Q: What are the two sequences?

A: The target is a bacterial VapC family toxin from a type II toxin-antitoxin system: MKLLLDTHVLLWAHAAPERLSAEATDAIEDPYNDLYVSSISVAEIEIKRKLGKLRLSHSCHTLTVRLGAQWLDLTAGHAMGLRALPRLHADPFDRLLIAQALAEDLTLVTGDRKVLAYPVSTIVA

The starting design is a 92-residue minibinder: GDDSDDDDKEFAYIVKSIDIKAIMEVAAEDAGISSKSLEKVIKFLDSLDPENALIFFYYFMEFLEEKEDNDDDDDDDDDDVDEFLKYFKKNQ

This is the structural model for those sequences.
Amino acid sequence: MKLLLDTHVLLWAHAAPERLSAEATDAIEDPYNDLYVSSISVAEIEIKRKLGKLRLSHSCHTLTVRLGAQWLDLTAGHAMGLRALPRLHADPFDRLLIAQALAEDLTLVTGDRKVLAYPVSTIVA
Amino acid sequence: GDDSDDDDKEFAYIVKSIDIKAIMEVAAEDAGISSKSLEKVIKFLDSLDPENALIFFYYFMEFLEEKEDNDDDDDDDDDDVDEFLKYFKKNQ
């Protein structure tokens, strides 16, 4: 499977892996699965660090490398998918992740069950 | 290491990995923002260094979400955008 980790899952995998569901843990730890982190999730983390709203001991790049994940660029093509998504989720960055997952045929790993209302392959963390 | 130097490199990389301008254009058009207001926003974005451009992107996307939640018949989107730009500059 090709897994797109949302922002909270990336942070939990590093700092609080016991918060992950058994399904999410098994999927993330499976060596045959490809792990991805969106540049929008990295941006969200680094902005929050800069604003003093989040404290991390390591950069987002370091966390991504330790997890064995790759960054995915966020393109205009992914953004075009926003037009097809209803506003069931208030956070525009989560909607961008859903659009990217649909466009790239990725399974979104997320702790937010509101994502289940969207036509995206999902593993609940 | 100096974390501020690492942060600068990280922001520069992030800005290259996200088509911020195209995303803002699509999202703003979807939210009903006029071409005139969008031109102002993009001109301001173009004046920013990478870190501030990314912070501006973050807050502009939040602004678009809040505007759509307050979906009334107010045709003064230009005034809302002008207020957003004023607020962002004040809080930088």

Q: Where does it sit?

A: Its first, second and fourth helices, plus a loop, cover a mostly helical site. The target offers hydrophobic Ile40, Ile47, Trp71, Leu74 and Phe93, flanked by charged Glu46, Lys50, Arg83, Arg87 and Arg95. All structures and outcomes here are computed, not measured.

Q: With that as the template, how do Met61 to Leu and Glu65 to Gln, in the fourth helix, compare?

A: The design probably matches the template. Leu61 keeps the target's Pro92 but loses Phe93, and Gln65 gives up a salt bridge to its Arg95. Neither contact seems essential.

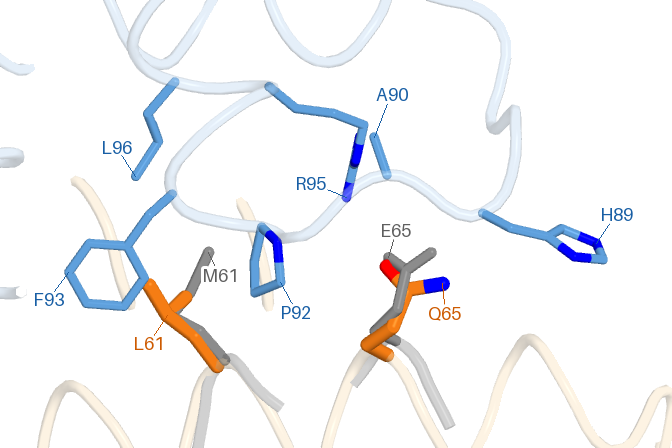
Met61 to Leu and Glu65 to Gln near the target's Pro92, Phe93 and Arg95, with old side chains gray, new ones orange and target residues blue. Throughout, dashed lines are the polar contacts of just the one model drawn; the text counts only contacts that most of the models share.

Q: Do Ile18 to Leu in the loop and Ile55 to Trp in the fourth helix retain binding?

A: Predicted binding falls short. Trp55 reaches beyond the target's Ile47 to Lys50 and Leu51, but Leu18 loses its Leu74, and the binder's Ser17 stops hydrogen bonding to the target's Ser39. Either mutation may unsettle the fit.

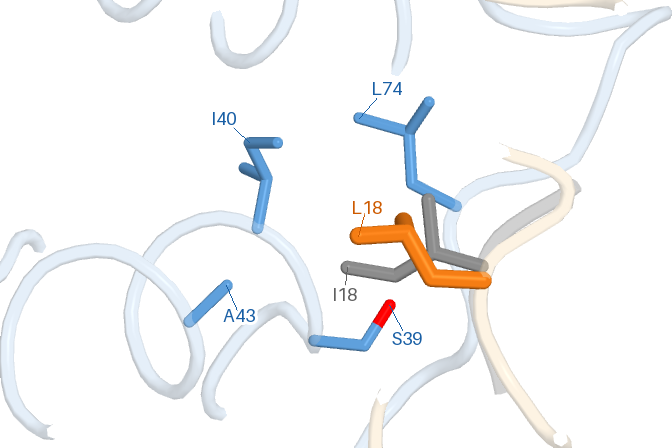
Ile18 to Leu beside the target's Ser39, Ile40 and Leu74.

Q: Is the interaction reinforced by Asp30 to Glu in the second helix and Glu68 to Ala in the fourth?

A: Yes, likely reinforced, and this becomes the template. Both original residues pair with the target's Arg87. The longer Glu30 reaches its Arg95 instead, while Ala68 still touches Arg87, which now pairs with the binder's Glu65. The acids may be better distributed.

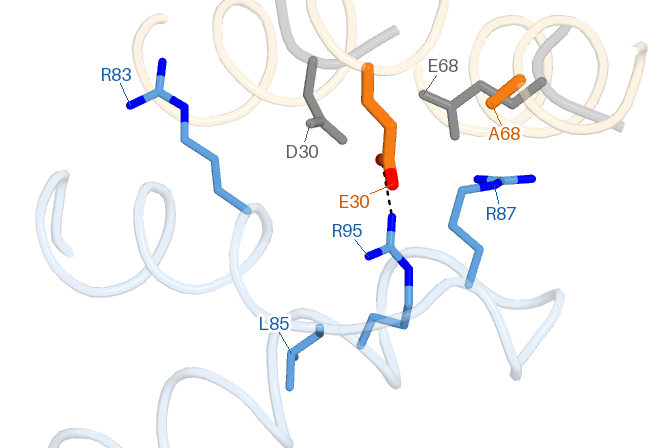
Asp30 to Glu and Glu68 to Ala near the target's Arg87 and Arg95.

Q: How do Ile18 to Met and Asp19 to Tyr, both in the loop, fare?

A: They probably underperform by far, with no reliable placement for the binder. In the template, Ile18 rests on the target's Ser39 and Ile40, and Asp19 forms a backbone hydrogen bond with its Leu74. Either mutation could disturb this anchor.

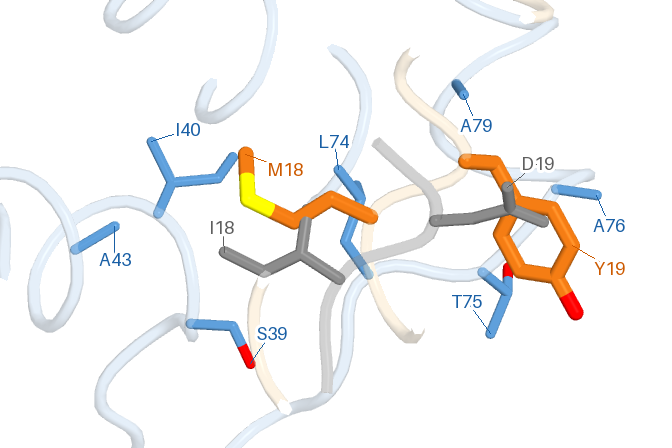
Ile18 to Met and Asp19 to Tyr with the target's Ile40, Leu74 and Thr75.

Q: Is binding retained with Ile14 to Leu in the first helix and Leu54 to Phe in the fourth?

A: It is predicted to be retained, so the template stays. Leu14 trades the target's Trp71 for Ser39, while Phe54 adds its Ala43 to Ile47. Both remain hydrophobic, which may explain the tolerance.

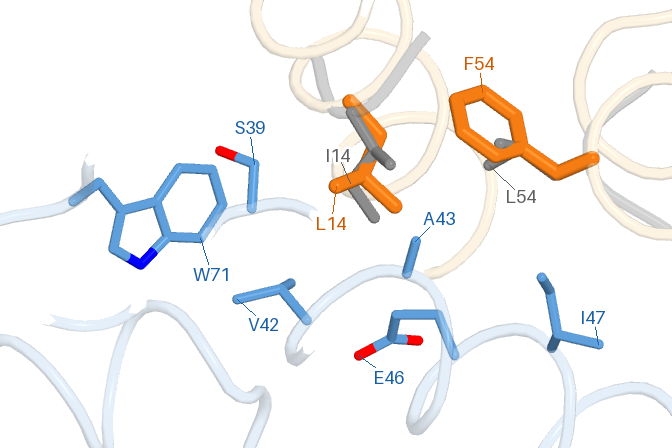
Ile14 to Leu and Leu54 to Phe near the target's Ala43, Ile47 and Trp71.

Q: Do Glu10 to Arg in the first helix and Glu65 to Gln strengthen the interaction?

A: Yes, it is likely strengthened, and both carry forward. Glu10 sits near the target's like-charged Glu46, whereas Arg10 forms a salt bridge with it, despite nearby Arg49. Gln65 loses its bridges to the target's Arg87 and Arg95. Relieving the repulsion at Glu46 is a plausible, though not isolated, cause.

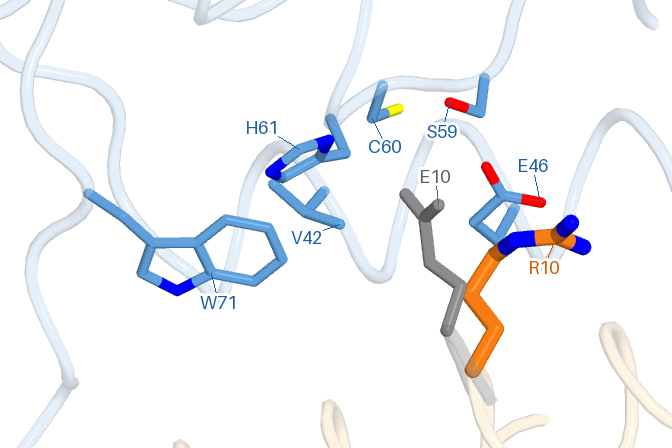
Glu10 to Arg beside the target's Glu46 and His61.

Q: What about Phe11 to His, in the first helix, with Glu30 to Lys?

A: This probably underperforms the template. His11 adds a hydrogen bond to the target's Glu46. Lys30 bonds to the backbone of its Leu82 and Leu85 but loses the Arg95 salt bridge. A positive charge among arginines may be the cost.

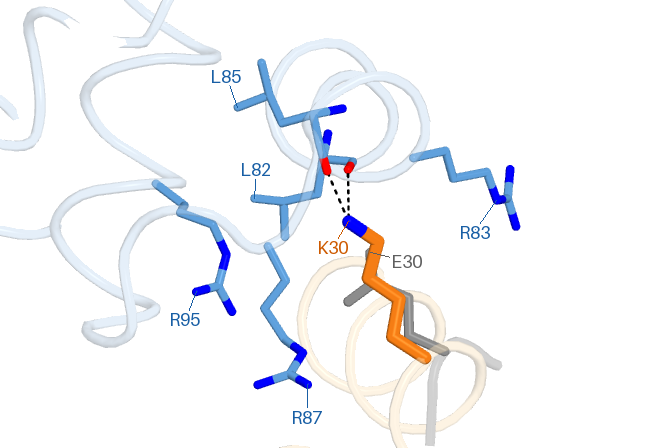
Glu30 to Lys near the target's Leu82, Leu85 and Arg95.

Q: Where does binding stand with Ile18 to Thr and, in the fourth helix, Asp69 to Tyr?

A: It is expected to hold level, leaving the template unchanged. Thr18 swaps packing for a hydrogen bond to the target's Ser39. Tyr69 exchanges a salt bridge with its Arg87 for a bond to the His89 backbone. Threonine is beta-branched like isoleucine, which may preserve the loop's shape.

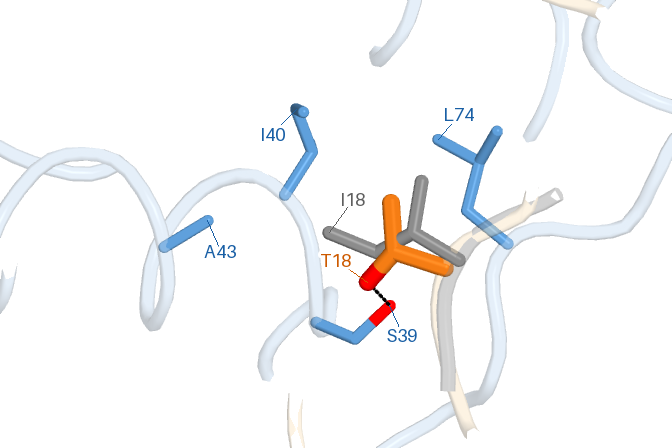
Ile18 to Thr beside the target's Ser39 and Ile40.

Q: Is the interaction reinforced by Ile23 to Met, in the second helix, and Leu54 to Val?

A: No, it is likely badly undermined. Met23 keeps the target's Leu74, Ala79 and Leu96 and adds Thr75, and Val54 still meets its Ile47. Neighboring contacts shift, but nothing clearly explains so large a drop.

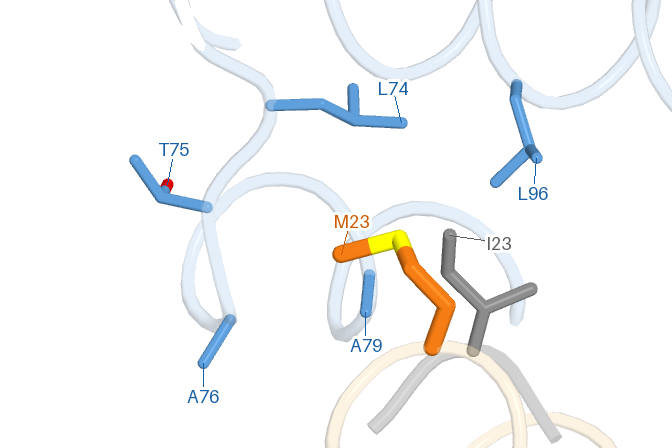
Ile23 to Met among the target's Leu74, Ala79 and Leu96.

Q: How do Ala22 to Ile and Glu29 to Gln, in the second helix, compare?

A: They probably do far worse. Ile22 puts more bulk against the target's Ala76, and Gln29 reduces the salt bridge with its Arg83 to a hydrogen bond. Crowding, lost charge or both could be responsible.

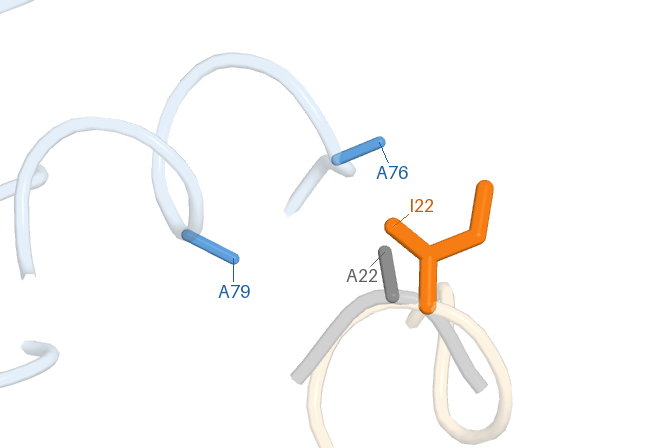
Ala22 to Ile beside the target's Ala76 and Ala79.

Q: What happens to binding with Ile23 to Thr and, in the fourth helix, Glu62 to His?

A: Predicted binding exceeds the template's, and this design takes over. The smaller Thr23 keeps the target's Ala79 and Leu96, while its Leu74 now meets the binder's Ile18. Glu62 has no lasting partner, whereas His62 rests against the target's Pro92. Either mutation could supply the gain.

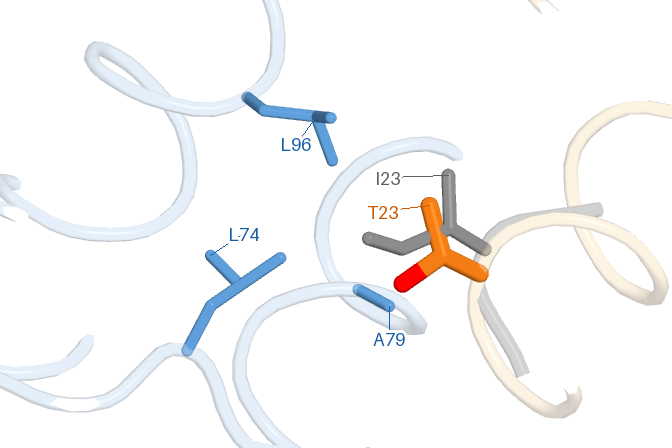
Ile23 to Thr near the target's Leu74, Ala79 and Leu96.

Q: Do Asp7 to Glu and Ile14 to Phe, in the first helix, reinforce the interaction?

A: No, they likely weaken it. Glu7 loses the salt bridge to the target's Lys50, and Phe14 keeps its Val42 and Glu46 but loses Ala43. A ring may fit less well here than isoleucine or leucine.

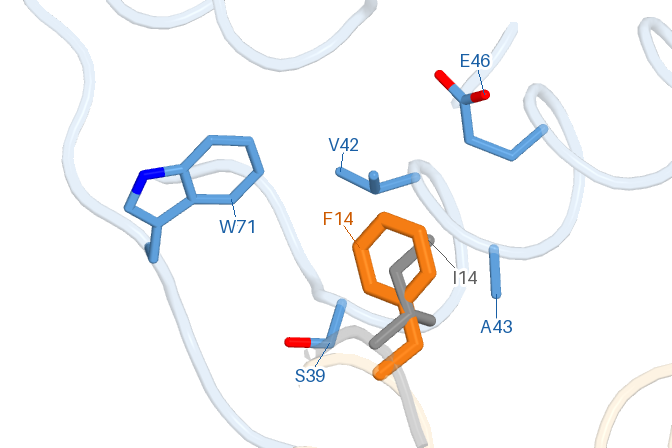
Ile14 to Phe beside the target's Val42, Ala43 and Glu46.

Q: How does the design fare with Asp19 to Ile and, in the fourth helix, Glu51 to Gln?

A: It probably falls far behind, and its position on the target becomes uncertain. The template's Asp19 lies against the target's Thr75 and Ala76, and Glu51 pairs with its Lys50. Both charges are removed together, so the cause is unclear.

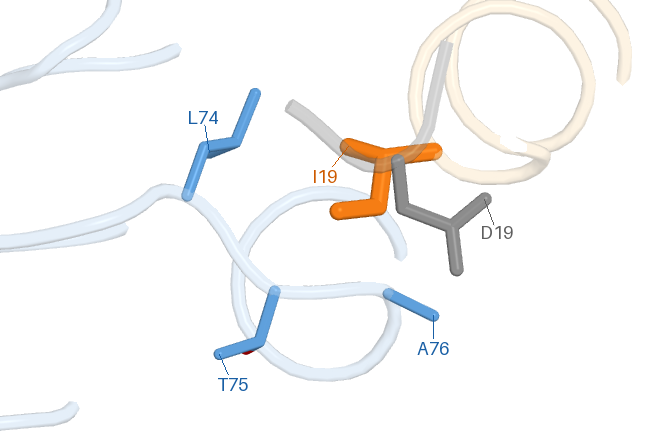
Asp19 to Ile with the target's Leu74, Thr75 and Ala76.

Q: Is binding retained with Asp19 to Met and Leu54 to His?

A: It is predicted to fall far short, again without a dependable binding mode. His54 puts a polar ring where leucine meets the target's Ile47, but replacing Asp19 is the recurring feature. Its bond to the target's Leu74 uses only backbone, so the side chain may help shape the loop.

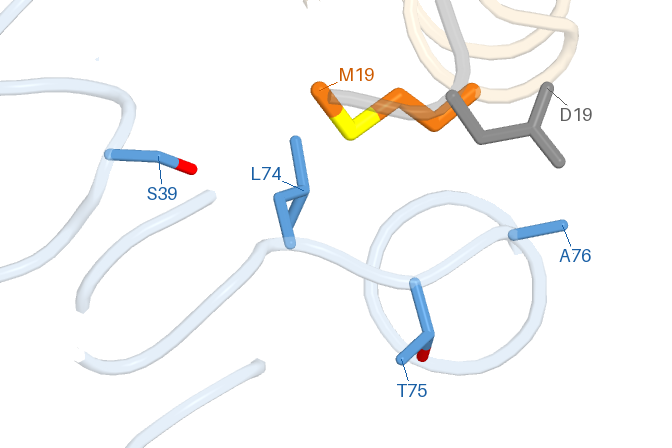
Asp19 to Met with the target's Leu74, Thr75 and Ala76.

Q: Is the interaction strengthened by Ile18 to Lys and, in the fourth helix, Tyr58 to Met?

A: No, it is likely much weaker. Met58 keeps the target's Ile47 and Phe93 and adds Glu44, but Lys18 loses hold of its Ser39, Ile40 and Leu74. A charge probably suits that largely hydrophobic patch poorly.

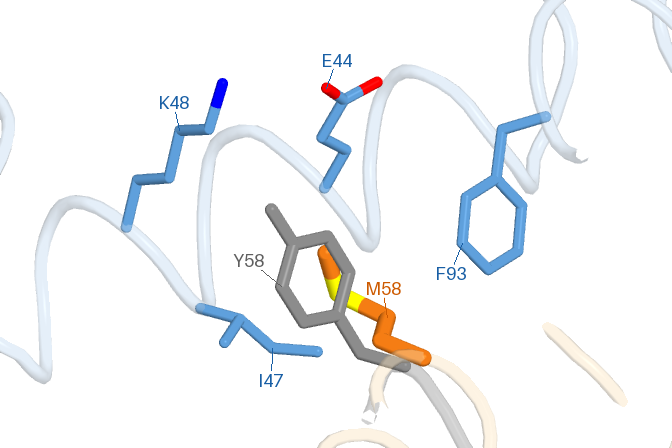
Tyr58 to Met near the target's Glu44, Ile47 and Phe93.

Q: How does Glu51 to Gln with Asp69 to Glu compare?

A: It probably matches the template, which stays. Gln51 replaces the salt bridge to the target's Lys50 with a hydrogen bond, and Glu69 only grazes its Arg87. This tolerance points to Ile19 as the problem in the earlier Gln51 design.

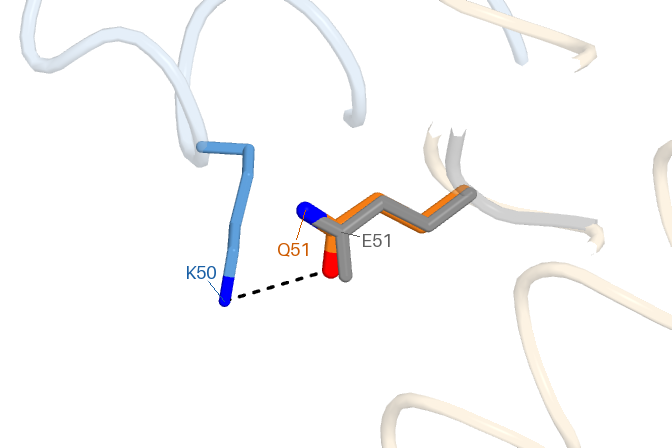
Glu51 to Gln beside the target's Lys50.

Q: Where do Ile18 to Phe and Ile55 to Met leave binding?

A: Far short of the template, by prediction. Phe18 adds the target's Ala43 and Met55 adds its Leu51, but the binder's Ser17 loses hydrogen bonds to the target's Ser39 and Leu74. The ring may push the loop out of place.

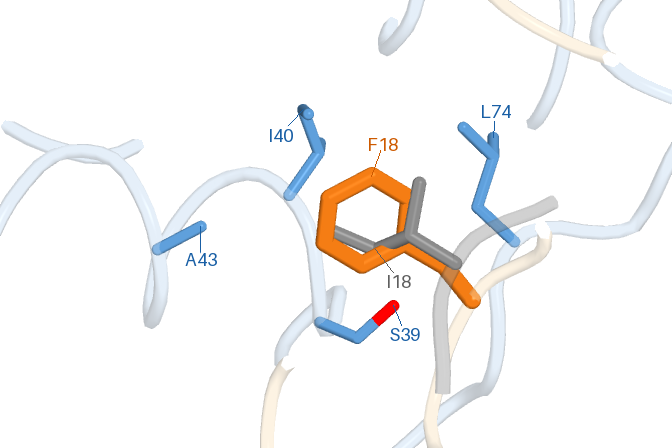
Ile18 to Phe among the target's Ser39, Ile40, Ala43 and Leu74.

Q: Which design is best overall?

A: The one combining Glu10 to Arg, Ile23 to Thr, Asp30 to Glu, Glu62 to His, Glu65 to Gln and Glu68 to Ala. It is predicted to bind far better than the start, with a confidently modelled interface: GDDSDDDDKRFAYIVKSIDIKATMEVAAEEAGISSKSLEKVIKFLDSLDPENALIFFYYFMHFLQEKADNDDDDDDDDDDVDEFLKYFKKNQ

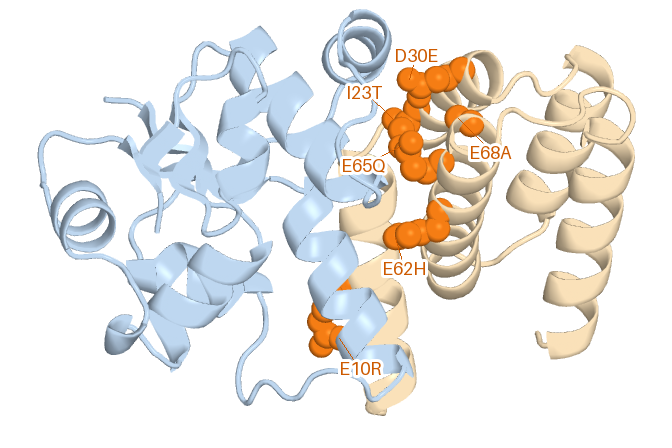
The final complex, with the target pale blue, the binder pale orange and side chains that differ from the start as orange spheres.

Q: What does this target want from a binder?

A: The predictions favor an undisturbed stretch from Ser17 to Asp19 against the target's Ser39 and Leu74, with beta-branched isoleucine or threonine at binder position 18. They favor aliphatic packing at 14, compact residues at 22 and 23, and hydrophobic side chains at 54, 55, 57 and 58 over the target's Ile40, Ile47 and Phe93, with His62 against its Pro92.

Favored charges complement the target: Arg10 near its Glu46, Asp7 by its Lys50, and Glu29 and Glu30 facing its arginines. The acids at binder positions 51, 65, 68 and 69 look dispensable.

Since the mutations come in pairs, individual effects remain inferences. The predictions argue against replacing Asp19 with a hydrophobic residue, putting a long or bulky side chain at 18, shrinking 54 or making it polar, and placing a positive charge at 30.